The target is a DUF397 domain-containing protein from Actinomycetes. Its site combines a helix end and the loop after it, a stretch of strand with a turn, and one face of another helix. The binder is an antibody Fv, numbered sequentially along each chain. All structures and binding effects here are computed, and none has been checked by experiment.

Target: MAPTATPRSVFTDWFRSTRSNNGNQCVEVRFDGDAVLIRDSKYRRDPAHRPADEPIITVTAREWSAFLDALRTAHRSPGALTASTAADGHTTLRHGTTVLRYTPPEWDAFLLGVHDGEFDRTALTV

Starting Fv: VH: QVQLVQSGAEVKKPGASVKVSCKAFGYTFTDYYIHWVRQAPGQGLEWVGWINPEDGGANYAQKFQGRVTMTRDTSISTAYMELSRLRSDDTAVYYCARAELYNGPLDIWGQGTMVTVSS VL: DIQMTQSPSSVSASVGDRVTIACRASESVVKLFNWYQQRPGKAPQLLIYAADRLQSGVPSRFSGSGSGTDFTLTINSLQPEDFATYYCQQAFSYRRTFGGGTKLEIK

Predicted starting complex, target first:
């Protein structure tokens, strides 16, 4: 299946793969200029969680592009943003001390979106 | 030279267990997942599972749940696969192979270990 | 688990021929898909990864194509060393599965 998504603007609200179910259980991404922000939609479902404590991974557009390329070929990312899979199939996304953890359905939907080009950004000009 | 070297052939009776070793050379052992794949005589490849040597976490094909255990010893760069309650249809060559990620290509394979289960 | 259906189960061909081998996944694996070659009595070797990328050292007469559920391995101008068994593998799921194999025999 060839990529069918149009690259997004470098400024967005939070979005997720179109392959996610209608639930609030997904990888969410936001573009903010040179920054790419990643969060876990499940965090806000727990009423004990404080909004100020929400873990959010922030990476550069360059780091993001390299990470997506690594996912498309199933190779280890060269940068600080990493993904690893535990025995139960959960994927841990790590950048520095910030950790996000996704279930297999959440991560699979994200990967489908990555391969469809849904998380690609409009190219920046020099 | 990057390579994986496996333990020698085993002959076992039904009901016994077997433990196959896979020693890594020429690369950082904890940077790569180790997959185990078996092949019965004249048959195709069957995925058994993987282990992440960094944390020892392992995942198994559903068919082998409860009978297979994958472990490693990082001090000697060696992965192990133990299969219990052996049956005659477990007779196969057992391969180890590495991948950068759990879903990465298996770029280096061991030579294989023949396990024969017969009465 | 994602099932992989490989066809044909065997094919007879001559040196110099062009051969195609097909593999179908039961659900999309995008391009996370590999081909392996196994010569008689030897361990498998990685041939193609990410559906269409040749592993280092693999001759250019081998090519892969496909995305989603339908994949093809093509061998142009068969050589004597190409008579082997070929396996596809999906690499999308954290649990891997192989196709049943295609044995390529001399005609």
């Amino acid at each position: 299946m060839a990529p069918t998504a149009t690259p997004r603007s470098v400024f967005t609200d939070w979005f997720r793969s179109t392959r996610s179910n209608n639930g609030n259980q997904c990888v969410e991404v936001r573009f903010d200029g040179d920054a790419v922000l990643i969060r876990d939609s499940k965090y806000r479902r727990d009423p004990a969680h404080r909004p100020a404590d929400e873990p959010i991974i922030t990476v550069t557009a360059r780091e993001w592009s390299a990470f997506l390329d690594a996912l498309r070929t199933a190779h280890r990312s060269p940068g600080a943003l990493t993904a690893s899979t535990a025995a139960d199939g959960h994927t841990t996304l790590r950048h520095g001390t910030t950790v996000l953890r996704y279930t297999p359905p959440e991560w699979d939907a994200f990967l489908l979106g990555v391969h469809d080009g849904e998380f690609d950004r409009t190219a920046l000009t020099v | 030279q990057v390579q994986l070297v496996q333990s020698g052939a085993e002959v076992k009776k039904p009901g016994a267990s077997v433990k196959v070793s896979c020693k890594a050379f020429g690369y950082t052992f904890t940077d790569y997942y180790i997959h185990w794949v078996r092949q019965a005589p004249g048959q195709g490849l069957e995925w058994v599972g993987w282990i992440n040597p960094e944390d020892g976490g392992a995942n198994y094909a559903q068919k082998f749940q409860g009978r297979v255990t994958m472990t490693r010893d990082t001090s000697i760069s060696t992965a192990y696969m133990e299969l219990s309650r052996l049956r005659s249809d477990d007779t196969a060559v057992y391969y180890c192979a590495r991948a950068e990620l759990y879903n990465g290509p298996l770029d280096i394979w061991g030579q294989g270990t023949m396990v024969t289960v017969s009465s | 688990d994602i099932q992989m259906t490989q066809s044909p189960s065997s094919v007879s061909a001559s040196v110099g021929d062009r051969v195609t081998i097909a593999c179908r996944a039961s659900e999309s694996v995008v391009k996370l898909f590999n081909w392996y070659q196994q010569r008689p009595g030897k361990a498998p070797q990685l041939l193609i990864y990410a559906a269409d990328r040749l592993q280092s050292g693999v001759p250019s007469r081998f090519s892969g194509s496909g995305s989603g559920t339908d994949f093809t391995l093509t061998i142009n101008s068969l050589q004597p060393e190409d008579f082997a068994t070929y396996y596809c593998q999906q690499a999308f799921s954290y649990r891997r599965t192989f196709g049943g194999g295609t044995k390529l025999e001399i005609k």

In the starting model, CDR-H3 lies against the target's A74–R76 loop, while heavy-chain Y33, W50, N59 and Y102 meet target T85 and A87. Light-chain V30, L32, F92 and Y94 cover the target helix from P104 to H115. Each mutant is compared with the baseline, the best design up to that point.

## Mutant 1

Heavy-chain A99→S/N103→S with light-chain Q55→A scores far below the baseline. Of the original residues, only N103 reaches the target, grazing A74, so lost contacts hardly explain the drop. The mutant cannot be placed reliably, and a change in loop shape is only one possibility.

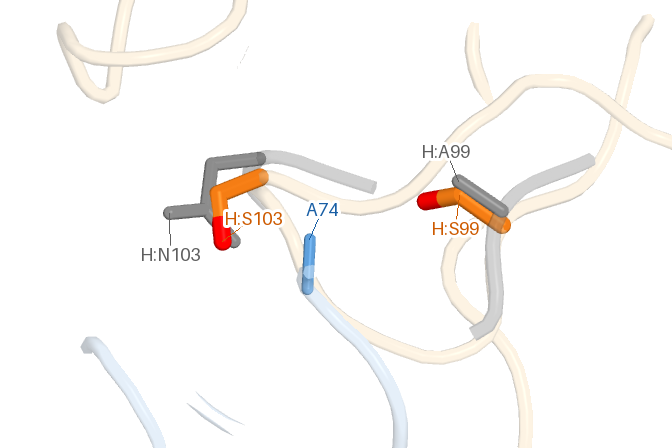
Heavy-chain N103→S/A99→S near target A74, with old side chains gray, new ones orange and target residues blue. Here and below, any dashes link polar atoms that lie close in one sampled model; the description keeps to bonds found in a majority of the models.

## Mutant 2

With heavy-chain W50→Q/N59→I and light-chain V30→S, predicted affinity falls sharply. In the baseline, W50 rests on target T85, N59 hydrogen-bonds to the A87 backbone, and V30 covers L112 and H115. The new binding mode is uncertain, but isoleucine cannot make that side-chain bond, and the other mutations give up hydrophobic surface.

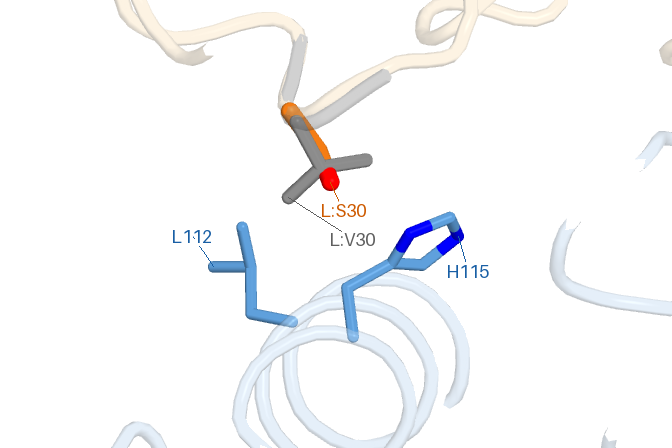
Light-chain V30→S, overlaid on the baseline pose, beside target L112 and H115.

## Mutant 3

Heavy-chain W50→L/E100→H plus light-chain Y49→Q ranks far lower. The mutations replace the rings against target T85 and H75, along with the glutamate that hydrogen-bonds to H75 and R76. Histidine probably suits the nearby arginine less well than an acid does, though there is no dependable structure to check.

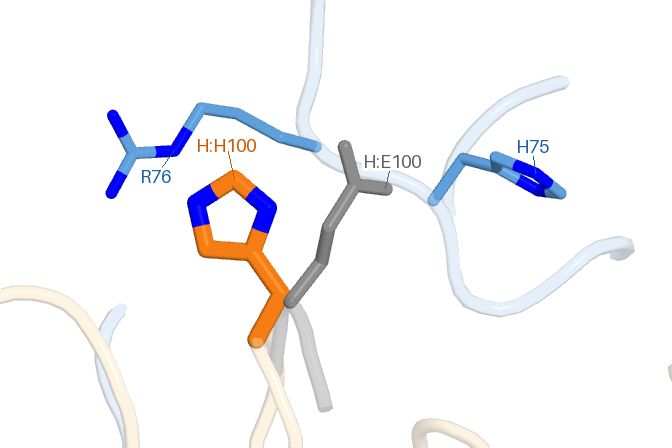
Heavy-chain E100→H beside target H75 and R76.

## Mutant 4

Heavy-chain Y102→L with light-chain S28→M is predicted to impair binding. Y102 sits against target T85, whereas S28 only brushes L112. The mutant's placement is unresolved, so a poorly fitting leucine cannot be told apart from an unwelcome methionine.

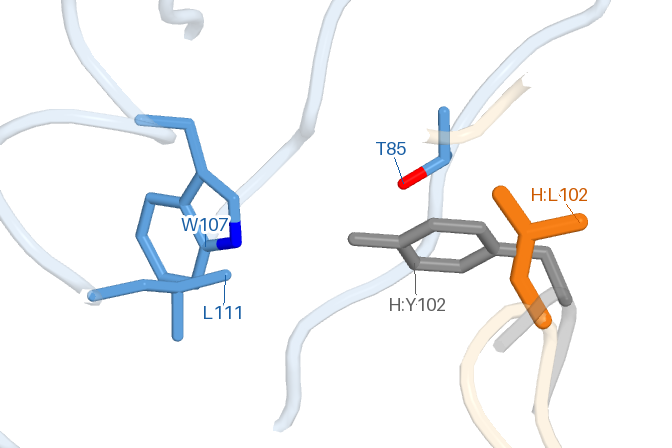
Heavy-chain Y102→L with target T85, W107 and L111.

## Mutant 5

Predicted affinity is much lower for heavy-chain N103→I with light-chain A50→M/Y94→L. Beforehand, N103 skims target A74, A50 touches T73, and Y94 lies on G89 and P104. No trustworthy complex emerges. Crowding from the methionine and loss of the flat tyrosine ring are both plausible costs.

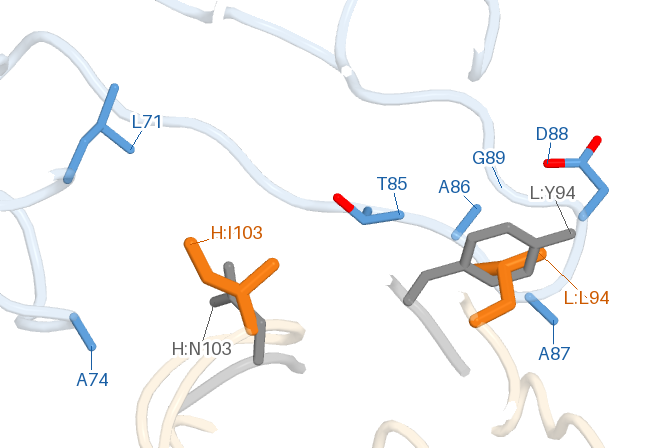
Light-chain Y94→L and heavy-chain N103→I with target L71, A74 and T85–G89.

## Mutant 6

Heavy-chain Y102→I alone scores above the baseline and is carried forward. Isoleucine keeps the contact with target T85, so that contact needs no aromatic ring. Its compact, β-branched shape may fit better, but the contacts don't explain the gain: heavy-chain E100 loses hydrogen bonds to target H75 and R76, and heavy-chain P105 leaves H75.

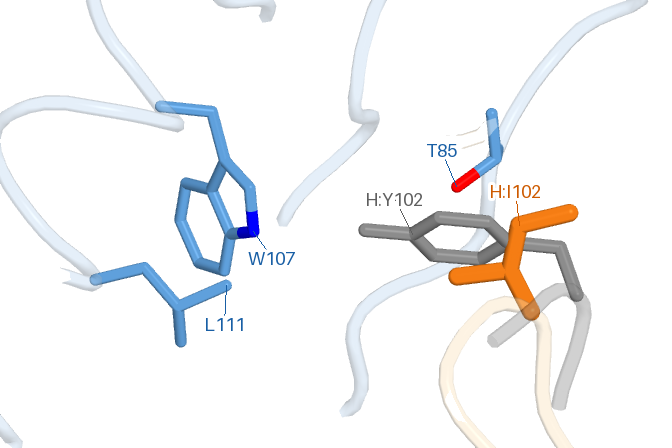
Heavy-chain Y102→I with target T85, W107 and L111.

## Mutant 7

Heavy-chain L101→Q/N103→H with light-chain R96→A ranks far higher and becomes the baseline. Q101 trades leucine's broad contact with target A74–R76 for packing on A74 and a hydrogen bond to its backbone. H103 lightly touches target T85 and W107 as well as A74 and L111, which asparagine already grazes. Heavy-chain E100 also gains backbone-mediated hydrogen bonds with target R76.

Light-chain position 96 has no stable target contact before or after, so any benefit from removing its bulky cation is probably indirect. The gain belongs to the three mutations together.

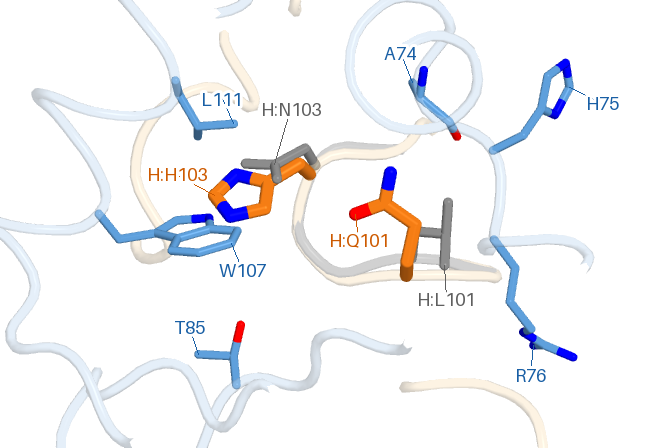
Heavy-chain L101→Q/N103→H among target A74–R76, T85, W107 and L111.

## Mutant 8

Predicted affinity falls with heavy-chain Q101→T and light-chain Y49→T/Y94→T. T101 retains the bond to the target A74 backbone and adds contact with H75 and R76. The light chain, however, gives up ground: T49 no longer reaches target H75, and T94 keeps T85 but loses G89 and P104. Light-chain L32 and A50 also lose target A74 and T73, respectively. Threonine may simply be too short to replace these tyrosines.

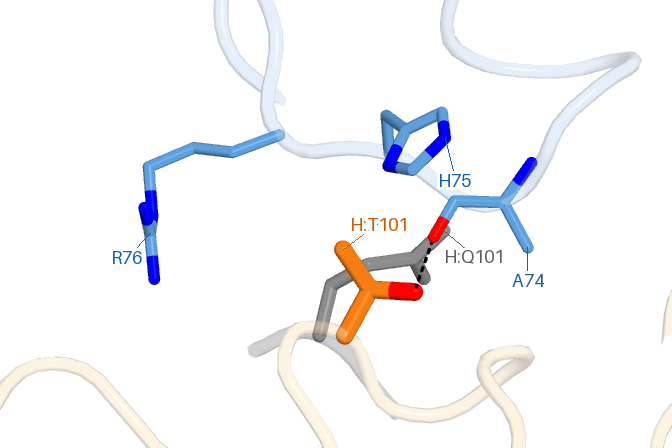
Heavy-chain Q101→T against target A74, H75 and R76.

## Mutant 9

Heavy-chain Y32→D scores about level with the baseline and is not kept. Tyrosine scarcely meets target R76, while aspartate forms a salt bridge with it. The cost of stripping water from both charges may cancel their attraction, as often happens at protein surfaces.

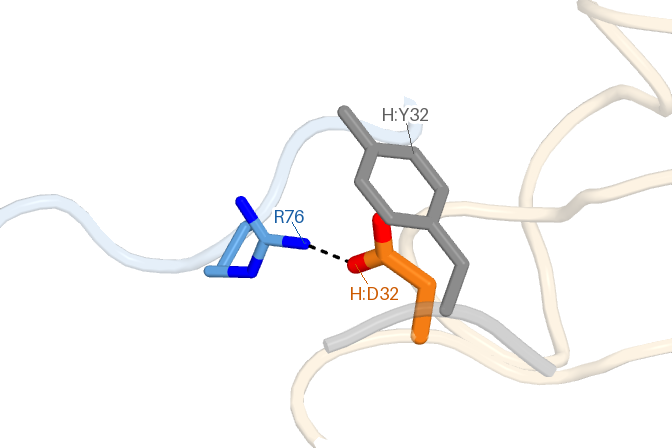
Heavy-chain Y32→D beside target R76.

## Mutant 10

Heavy-chain A58→F with light-chain F92→H is predicted to impair binding severely. A58 sits at the fringe of target A87, while F92 lies across D108, L111 and L112. The resulting pose is uncertain. Polar histidine is probably a poorer partner for those leucines, though the added bulk at heavy-chain 58 could also contribute.

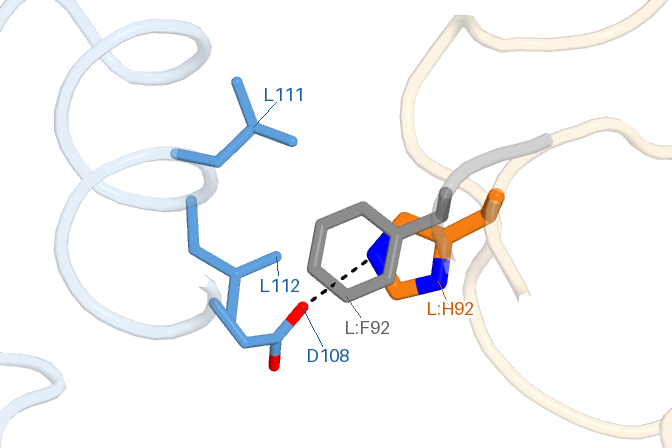
Light-chain F92→H against target D108, L111 and L112.

## Mutant 11

With heavy-chain Q101→V and light-chain A50→I, predicted affinity rises, and both mutations join the baseline. Valine gives up the hydrogen bond to target A74 but nestles against A74, H75 and R76. Isoleucine offers target T73 a larger nonpolar surface than alanine. Heavy-chain E100 now packs against and hydrogen-bonds to target H75, while light-chain L32 and Y49 lose A74 and H75, respectively. A closer fit along this loop may outweigh those losses.

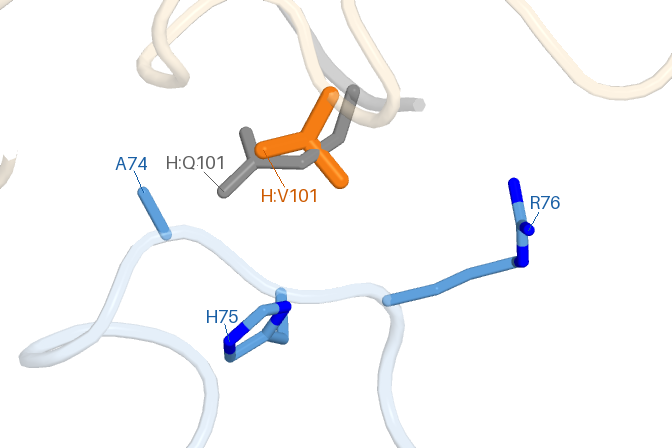
Heavy-chain Q101→V against target A74, H75 and R76.

## Mutant 12

Heavy-chain E100→F/H103→T plus light-chain V30→L scores far below the baseline. By now E100 has hydrogen bonds to target H75 and the R76 backbone, plus a salt bridge to R76, none of which a phenylalanine side chain can make. The mutations also alter H103, against target L111, and V30, against L112 and H115. Without a reliable model, losing the acid is a likely but unproven cause.

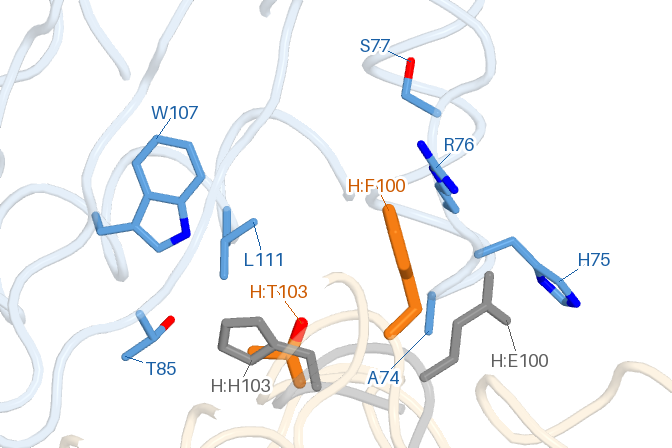
Heavy-chain E100→F/H103→T with target A74–S77, T85, W107 and L111.

## Mutant 13

Predicted affinity falls steeply for heavy-chain H103→M with light-chain I50→D. The baseline residues lean on target L111 and T73, respectively, and where their replacements sit is unclear. Aspartate may bring an unpaired charge into a packed contact, while flexible methionine lacks histidine's flat, polar ring.

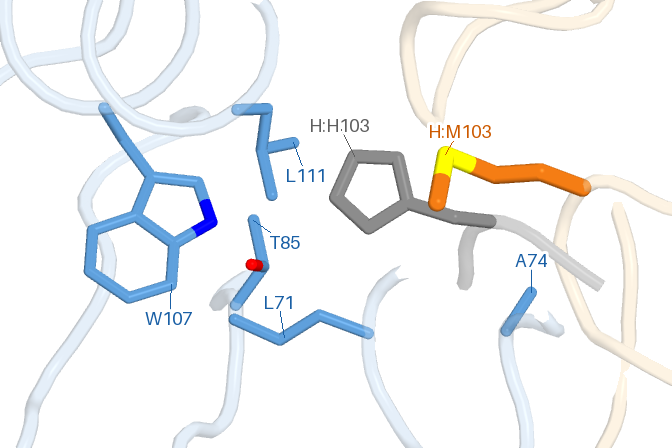
Heavy-chain H103→M among target L71, A74, T85, W107 and L111.

## Mutant 14

Heavy-chain H103→Y/G104→E ranks far lower. Both mutations add bulk, one where H103 meets target L111 and one where G104 grazes A74. The complex is poorly defined, but CDR-H3 may lack room here or depend on glycine's backbone freedom.

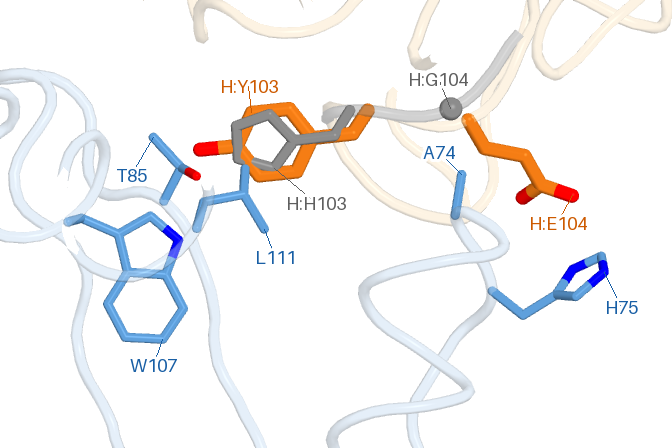
Heavy-chain H103→Y/G104→E near target A74, H75, T85, W107 and L111.

## Mutant 15

Predicted affinity is lower with heavy-chain Y33→N/H103→D and light-chain Y94→F. N33 loses the hydrogen bond to the target T85 backbone, and D103 only skims A74 and L111. F94 stays on target G89 and P104 but, without the hydroxyl, no longer touches T85. Heavy-chain V101 also loses target H75, so several small losses may be adding up.

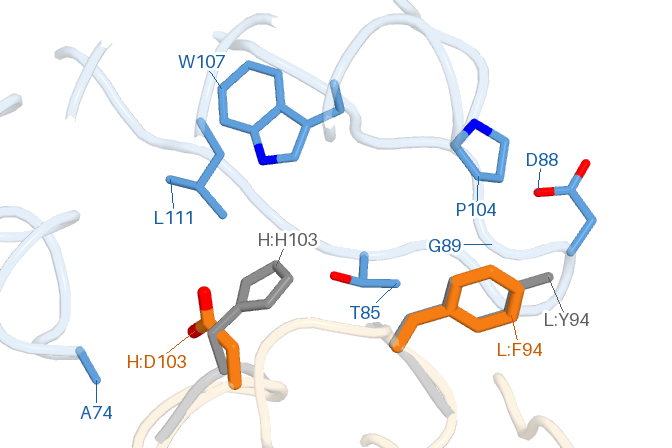
Light-chain Y94→F and heavy-chain H103→D with target A74, T85, G89, P104 and L111.

## Mutant 16

Heavy-chain Y32→F with light-chain F92→Y/Y94→F scores far below the baseline, although each mutation only adds or removes a hydroxyl. Y92 gains a hydrogen bond to the target D108 backbone but loses L111, and F94 again loses T85. F32 has no lasting target contact, and the salt bridge from heavy-chain E100 to target R76 disappears. The new bond apparently cannot repay the lost packing and charge pairing.

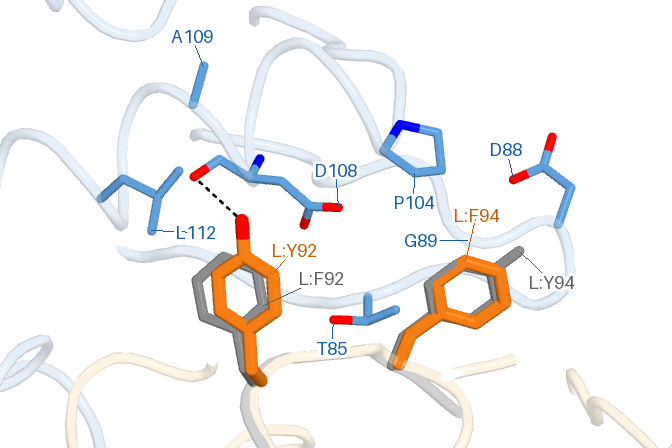
Light-chain F92→Y/Y94→F with target T85, G89, P104, D108 and L112.

## Mutant 17

Light-chain Y94→R alone is predicted to impair binding. Arginine keeps contact with target T85, G89 and P104, and adds a hydrogen bond to the G89 backbone and a salt bridge to D108. Light-chain V30, meanwhile, loses target L112. That loss, or the cost of desolvating and ordering a long charged side chain, may outweigh the new bonds.

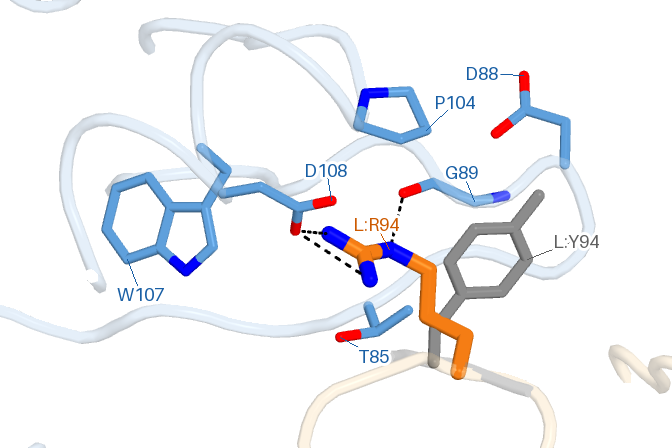
Light-chain Y94→R with target T85, G89, P104 and D108.

## What the predictions favor

The best design is mutant 11, which ranks far above the start and has a confidently modelled interface. It carries heavy-chain L101→V/Y102→I/N103→H and light-chain A50→I/R96→A.

Final Fv: VH: QVQLVQSGAEVKKPGASVKVSCKAFGYTFTDYYIHWVRQAPGQGLEWVGWINPEDGGANYAQKFQGRVTMTRDTSISTAYMELSRLRSDDTAVYYCARAEVIHGPLDIWGQGTMVTVSS VL: DIQMTQSPSSVSASVGDRVTIACRASESVVKLFNWYQQRPGKAPQLLIYIADRLQSGVPSRFSGSGSGTDFTLTINSLQPEDFATYYCQQAFSYRATFGGGTKLEIK

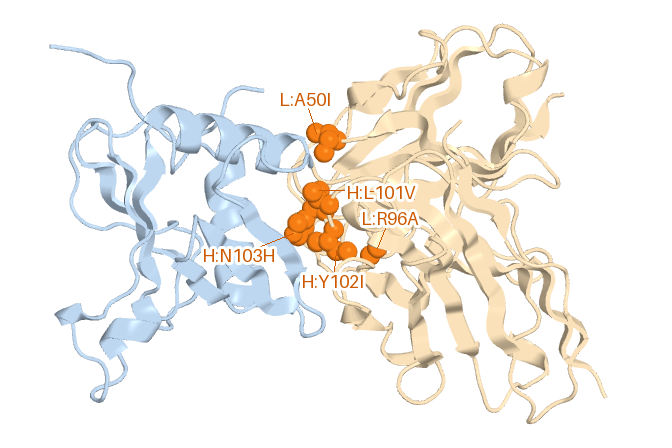
The final complex, with the target pale blue, the binder pale orange and side chains that differ from the start as orange spheres.

Along target T73–R76, the predictions favor an acid at heavy-chain 100 for H75 and R76, supported by branched nonpolar residues, heavy-chain V101 and light-chain I50. Around target T85 and A87, they favor heavy-chain I102, the only gain isolated by a single mutation, with heavy-chain W50 for packing and Y33 and N59 for hydrogen bonds to the target backbone.

On the target's P104–H115 helix, the preferred set is heavy-chain H103 against L111, hydrophobic light-chain V30, L32 and F92, and light-chain Y94 spanning from P104 to T85 and G89.

The predictions argue against shrinking heavy-chain Y33 or W50, enlarging heavy-chain G104, replacing light-chain Y94, or adding polarity at light-chain 30, 50 and 92, though most of that evidence comes from combined mutations. Extra salt bridges bring no predicted gain in either single mutant that adds one, so preserving close packing and the existing polar contacts looks like the better bet.